Interviewer: The target is the DnaD domain protein from Eubacteriales: MYSKVIEFYLKKINSTASFSEVKLIDSYIDEMEEDLIIEAMNITIKNNKANTRYATRYIKAILDNWLNENITTLKQYRSKGGEQNARDEPTKRSFKKGYGTKI

The starting nanobody, numbered sequentially like the target, is: QVQLQESGGGLVQAGGSLRLSCAASGYTDSIILMGWYRQAPGKEREFVAAILSSGSTHYADSVKGRFTISRDNAKNTVYLQMNSLKPEDTAVYYCAALARIRRPYLYWGQGTQVTVSS

Predicted starting complex, target first:
């Protein structure tokens, strides 16, 4: 299976991604629906994080939050309020750099 | 397992051309992406170009318009046509493949030297 996730990521999110970044994004295909991973990328674009040095961390933060909430399909995401669940965090510091600002 | 074999590197004058090849063998049906990275002395390995199994291509800004990545599916071989070469293109060029067997694996070739003299 070729991955529509990886194609979308390279075209829309991070055109010069390292193979380690690609491998990271690809690893989520085992954990959740591909269409849901693409939804996280749409959110990243909407919030002007695509093609920045933070793009991959921003996507990772969204995906990890959904996994913590047991959201693994697009249907589950939309039934739980959709963009509201993901967006509650994108403009807050919890998405900034993917780690705390303290030791 | 996936094995990668590069060829086509060498010494070339500035403004010249080279074509690199990377032949894949083993579980090649599992490959979702192949590409090229390069490493100059004292620098970090950097992305050059990639081609997905769909045929979609992606390039670093520094090589757009000069380099072309292509794939011969019958031979499981990816090519990098490098035109208008500059001294700053001098590096070891590595073929890489991302394969999904049970989980994603990253495979590298051994590298081929490209030297562009002025």
């Amino acid at each position: 299976m070729y991955s529509k996730v990886i194609e979308f990521y390279l075209k829309k999110i991070n055109s010069t991604a390292s193979f380690s970044e690609v491998k990271l994004i690809d690893s989520y295909i085992d954990e959740m629906e591909e269409d849901l991973i693409i939804e996280a990328m749409n959110i990243t674009i909407k919030n002007n994080k695509a093609n920045t040095r933070y793009a991959t961390r921003y996507i990772k933060a969204i995906l990890d939050n959904w996994l913590n909430e047991n959201i693994t399909t697009l249907k589950q995401y939309r039934s739980k309020g959709g963009e509201q669940n993901a967006r509650d965090e994108p403009t807050k510091r919890s998405f900034k750099k993917g780690y705390g600002t303290k030791i | 397992q996936v094995q990668l074999q590069e060829s086509g590197g060498g010494l070339v004058q500035a403004g010249g051309s080279l074509r690199l090849s990377c032949a894949a063998s083993g579980y090649t049906d599992s490959i979702i992406l192949m590409g090229w990275y390069r490493q100059a002395p004292g620098k970090e390995r950097e992305f050059v170009a990639a081609i997905l199994s769909s045929g979609s291509t992606h390039y670093a800004d520094s090589v757009k318009g000069r380099f072309t990545i292509s794939r011969d599916n019958a031979k499981n071989t990816v090519y990098l046509q490098m035109n208008s070469l500059k001294p700053e293109d001098t590096a070891v060029y590595y073929c890489a493949a991302l394969a999904r067997i049970r989980r994603p694996y990253l495979y590298w070739g051994q590298g081929t030297q490209v030297t562009v003299s002025s």

Designer: All structures and outcomes here are computed predictions, not measurements.

Interviewer: What does G35N do in the binder's CDR1?

Designer: It gives a predicted loss, so the starting design remains the incumbent. Asparagine adds a polar side chain where glycine has none, but neither design is placed reliably on the target, so contacts cannot explain the drop.

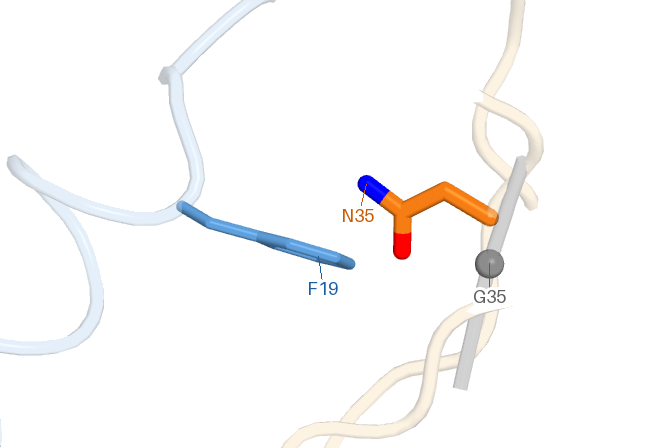
G35N with target F19, showing the old side chain in gray, the new one in orange and target residues in blue. Here and below, any dashes link polar atoms that lie close in one sampled model; a bond that most other predictions lack is treated as absent in the text.

Interviewer: And S56D, in CDR2?

Designer: Predicted affinity is about the same, and serine stays. A hydroxyl gives way to a negative charge, with the binding arrangement uncertain in both cases.

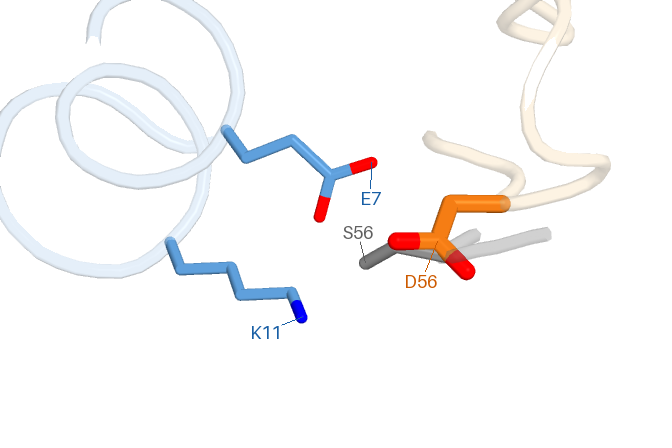
S56D with target E7 and K11.

Interviewer: How does R100Y fare in CDR3?

Designer: Predicted affinity is lower than the incumbent's. Tyrosine replaces a flexible, positive side chain with a neutral ring, though there is no dependable interface to show which difference matters.

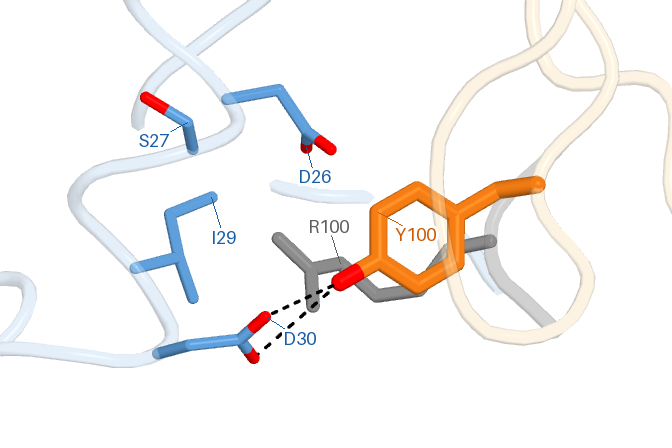
R100Y with target D26, S27, I29 and D30.

Interviewer: What about L98D, in the same loop?

Designer: That is a predicted loss, so leucine is kept. Aspartate is costly to bury and could suit a hydrophobic site poorly, but with the docking unresolved that is only a guess.

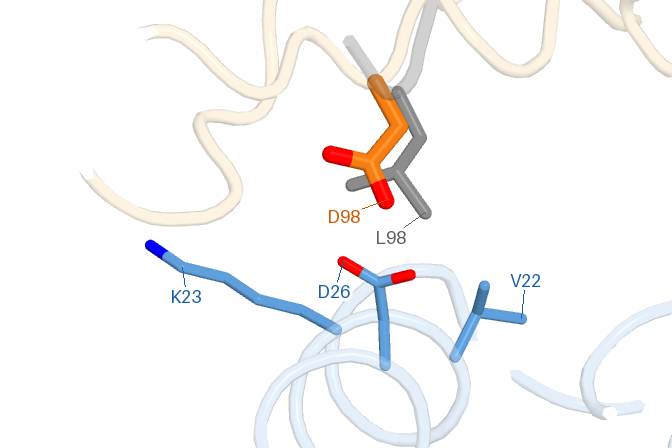
L98D with target V22, K23 and D26.

Interviewer: What happens with R100D?

Designer: Reversing the charge lowers predicted affinity, and arginine stays. This variant has no trustworthy placement either, so I cannot point to a particular repulsion.

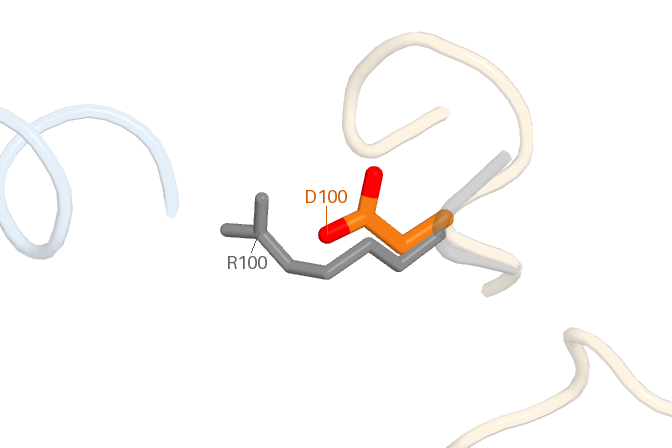
R100D, with the old binder overlaid on the new pose and no target residue near enough to draw.

Interviewer: And S53M, in CDR2?

Designer: The prediction hardly moves, and the incumbent stands. The longer, hydrophobic methionine finds no consistent partner on the target.

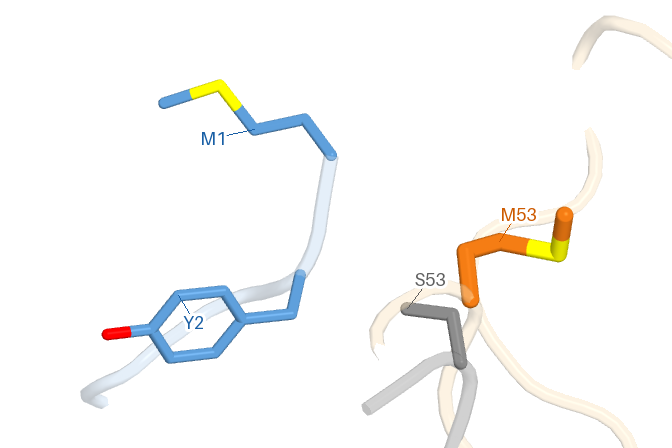
S53M with target M1 and Y2.

Interviewer: What does R100A give?

Designer: A predicted loss, so it is dropped. Tyrosine, aspartate and alanine all do worse than arginine, which suggests that a long, positive side chain is useful here, although the contacts remain uncertain.

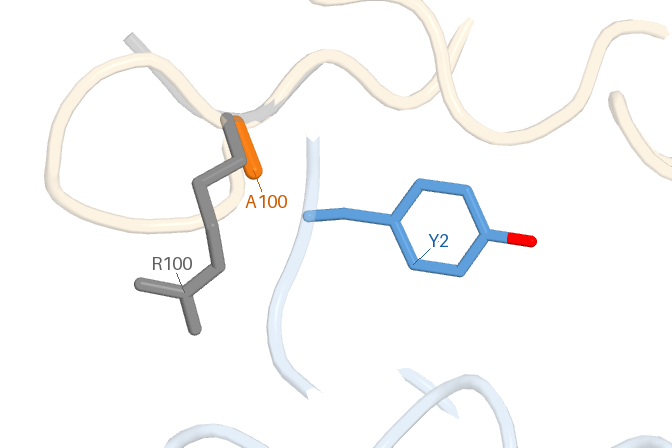
R100A with target Y2, the old binder overlaid on the new pose.

Interviewer: How about Y59F, in CDR2?

Designer: Predicted affinity is essentially unchanged, and the starting design is still the incumbent. Only a hydroxyl is removed, and the binder's position stays unsettled.

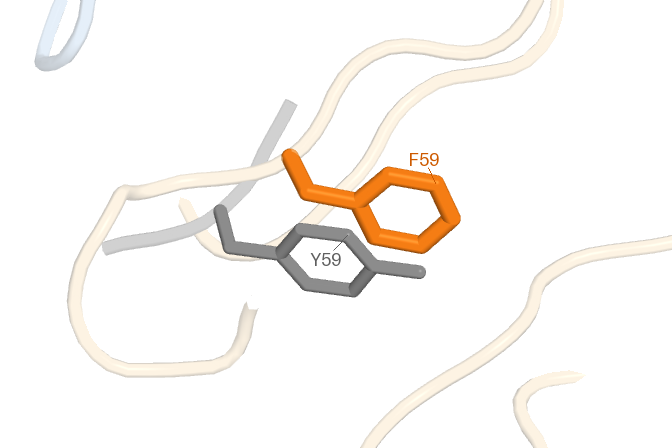
Y59F, with no target residue near enough to draw.

Interviewer: What comes of S54W, in the same loop?

Designer: It brings a predicted gain and becomes the incumbent. Where there was no reliable interface, the tryptophan now lies against target M1, Y2, S3, I6 and E7 and hydrogen bonds to E7. Its broad ring may help settle CDR2 on the target's N-terminal region.

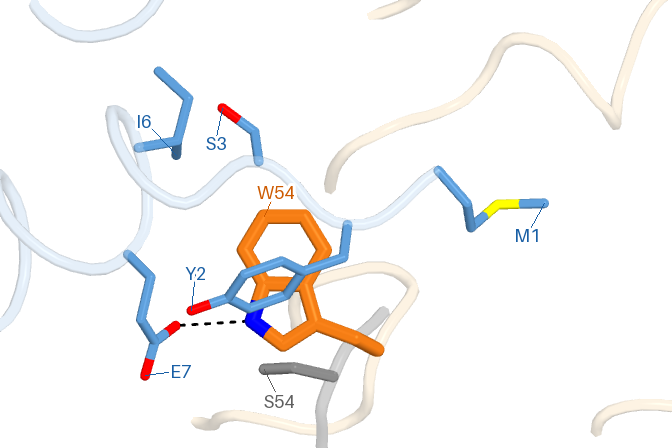
S54W with target M1, Y2, S3, I6 and E7.

Interviewer: With W54 in place, what does H58F do?

Designer: Predicted affinity is far higher, and the substitution is carried forward. Histidine at this CDR2 position rests against target L10, while phenylalanine also reaches K11 and S15. The more hydrophobic ring probably makes a better match for the leucine and the hydrocarbon stem of the lysine.

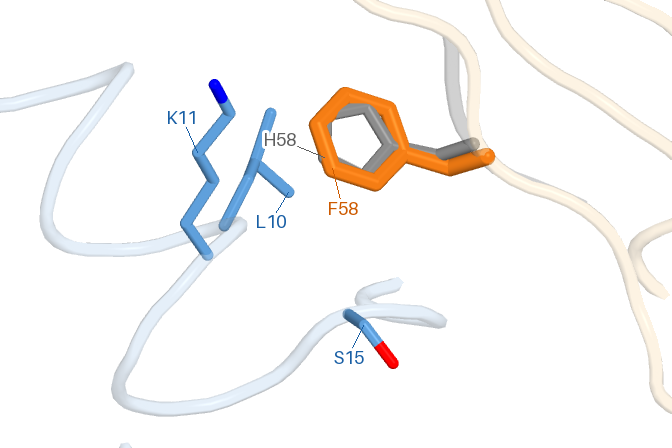
H58F with target L10, K11 and S15.

Interviewer: And P104S, in CDR3?

Designer: This is a predicted gain, so it joins S54W and H58F in the incumbent. Proline sits against target K23, D26 and S27. Serine keeps the K23 contact and trades the rest for a hydrogen bond to D26. A hydroxyl may suit that acidic neighbor better than proline, which cannot donate a hydrogen bond, and a freer backbone could also contribute.

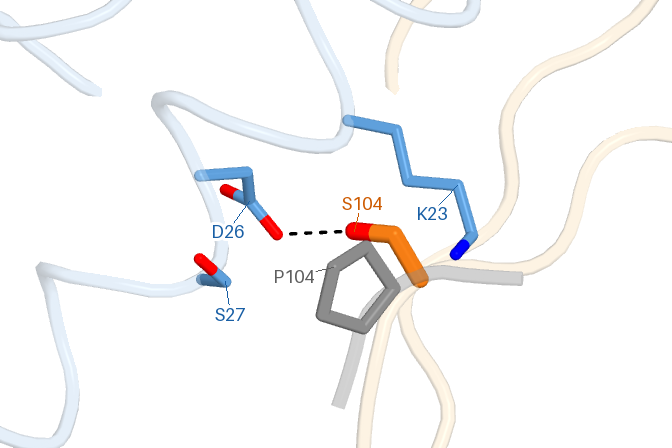
P104S with target K23, D26 and S27.

Interviewer: What does S53T change in CDR2?

Designer: Predicted affinity stays about level, so it is not adopted. Threonine adds a methyl group, but neither side chain engages the target consistently.

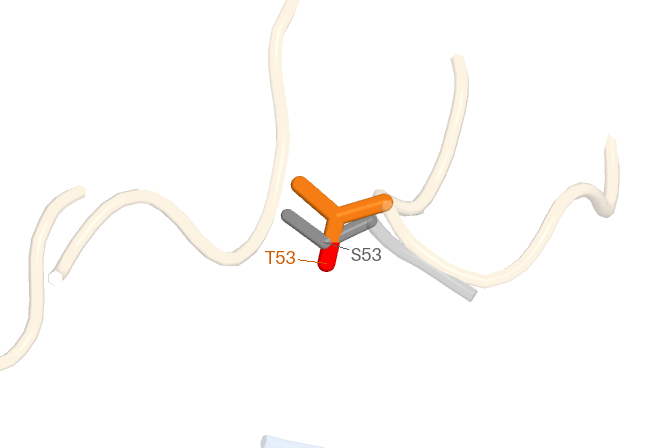
S53T, with no target residue near enough to draw.

Interviewer: How does I32K+S56K+Y59N+Y105W fare, across all three CDRs?

Designer: The predicted loss is large, and all four are discarded. In the incumbent, binder I32 rests on target M1 and binder S56 hydrogen bonds to target E7, while binder Y59 and Y105 graze target T16 and K23, respectively. The variant no longer docks reliably. The lysines might disrupt the two firmer contacts, but no single substitution can be blamed.

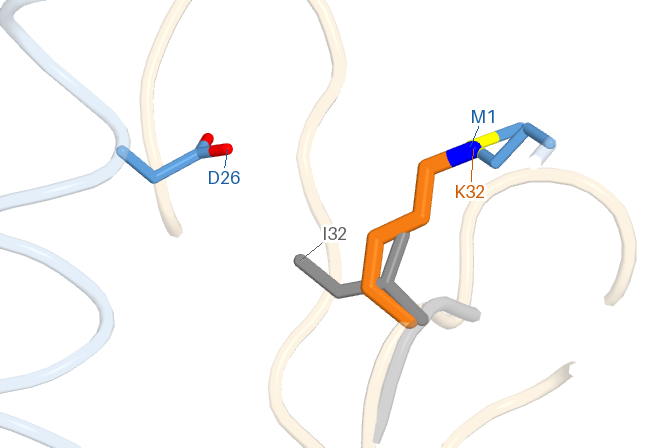
I32K with target M1 and D26, the variant overlaid on the earlier design's pose.

Interviewer: What about F58I?

Designer: Predicted affinity falls sharply, so phenylalanine stays. Isoleucine still meets target L10 but loses K11 and S15. Hydrophobicity alone seems insufficient, and the reach and flat face of the ring probably matter.

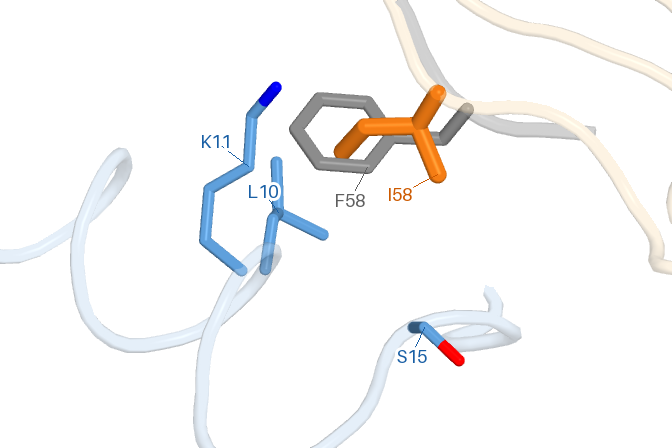
F58I with target L10, K11 and S15.

Interviewer: And L106F, in CDR3?

Designer: It causes a large predicted loss, leaving the incumbent in place. Leucine nestles against target F19, whereas with phenylalanine the binder's placement becomes uncertain. Two aromatic rings can pack well together, but this site may lack room for the bigger, stiffer side chain.

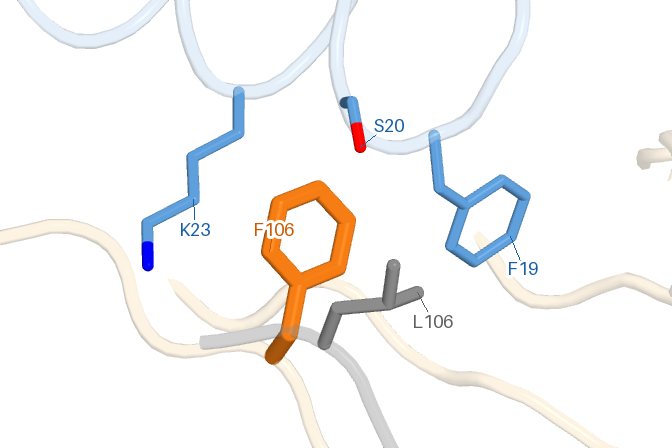
L106F with target F19, S20 and K23.

Interviewer: What does F58Q do?

Designer: Predicted affinity is far lower, and the variant is set aside. In place of the ring's packing against target L10, K11 and S15, glutamine only brushes L10, S15, T16 and A17. Elsewhere, binder F47 shifts from target T16 to F19, binder W54 picks up target I6, and binder I32 loses target M1. Since histidine and isoleucine also trail phenylalanine, I infer that the site prefers a side chain that is both aromatic and nonpolar.

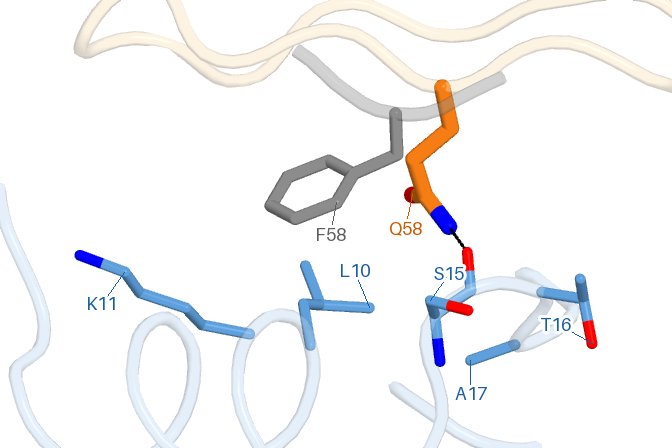
F58Q with target L10, K11, S15, T16 and A17.

Interviewer: What happens with L33I+S53T+W54S+R100K?

Designer: Predicted affinity is higher, and this variant becomes the incumbent. In CDR1, I33 keeps leucine's contact with target F19 but loses V22. In CDR2, position 53, previously without a steady partner, now lies against target M1 and hydrogen bonds to its backbone. Binder position 54, back to serine, gives up packing against target M1, S3 and E7 but retains Y2 and the hydrogen bond to E7. In CDR3, arginine forms a salt bridge with target D26, whereas lysine bridges both D26 and D30 and packs against M1 and D26.

Other contacts shift too. Binder I31 gains a backbone-to-backbone hydrogen bond with target M1, binder I32 moves from target M1 to I6, binder S56 adds a hydrogen bond to target K11, and binder S104 leaves target K23.

The credit cannot be divided among the four. S53T alone changes little, and tryptophan beats serine at 54 in the starting design, so context seems to matter. Perhaps removing the bulky ring lets the target's N terminus settle against T53 once other contacts hold the binder in place.

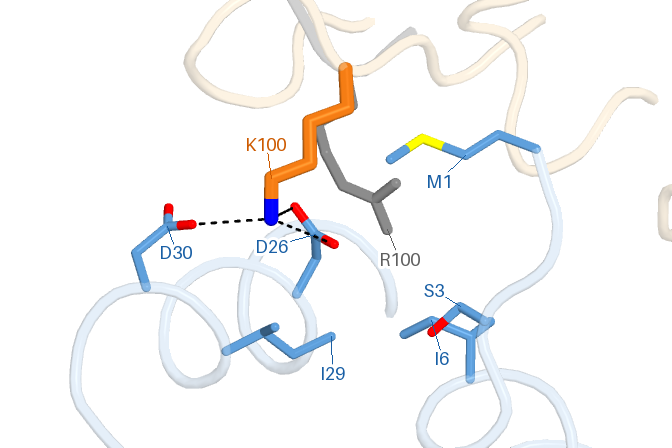
R100K with target M1, S3, I6, D26, I29 and D30.

Interviewer: Which design is best overall?

Designer: That incumbent, which differs from the start by L33I+S53T+H58F+R100K+P104S. Its predicted affinity is far higher, and its interface is modelled with confidence. Its sequence is: QVQLQESGGGLVQAGGSLRLSCAASGYTDSIIIMGWYRQAPGKEREFVAAILTSGSTFYADSVKGRFTISRDNAKNTVYLQMNSLKPEDTAVYYCAALAKIRRSYLYWGQGTQVTVSS

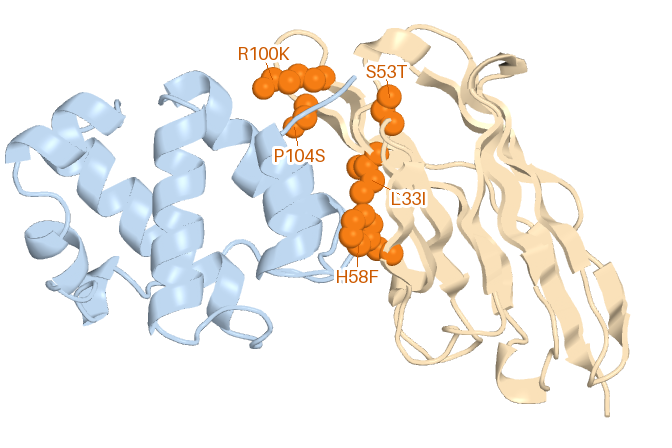
The final complex, with the target in pale blue, the binder in pale orange and side chains that differ from the start as orange spheres.

Interviewer: What does this target want from a binder?

Designer: The predictions most clearly favor a nonpolar aromatic ring at binder 58, against target L10, K11 and S15. Facing the target's acidic D26 and D30, they favor a long, positive side chain at binder 100, with a small hydrogen bond donor at 104 for D26. In the final combination, small hydroxyl-bearing residues at binder 53, 54 and 56 hydrogen bond with the target's M1 backbone, E7 and K11.

Target F19 is surrounded by binder I33, Y37, A50, A96 and L106, while binder L98 covers target V22 and K23, and medium-sized aliphatic side chains appear to suit binder 33, 98 and 106. The binder's framework also meets target T16 through F47 and target I103 through Y37, R45 and W108, though no variant tests those positions.

The predictions argue against histidine, isoleucine or glutamine at binder 58, removing the positive charge at 100, and phenylalanine at 106. With less structural support, they also disfavor aspartate at 98 and asparagine at 35.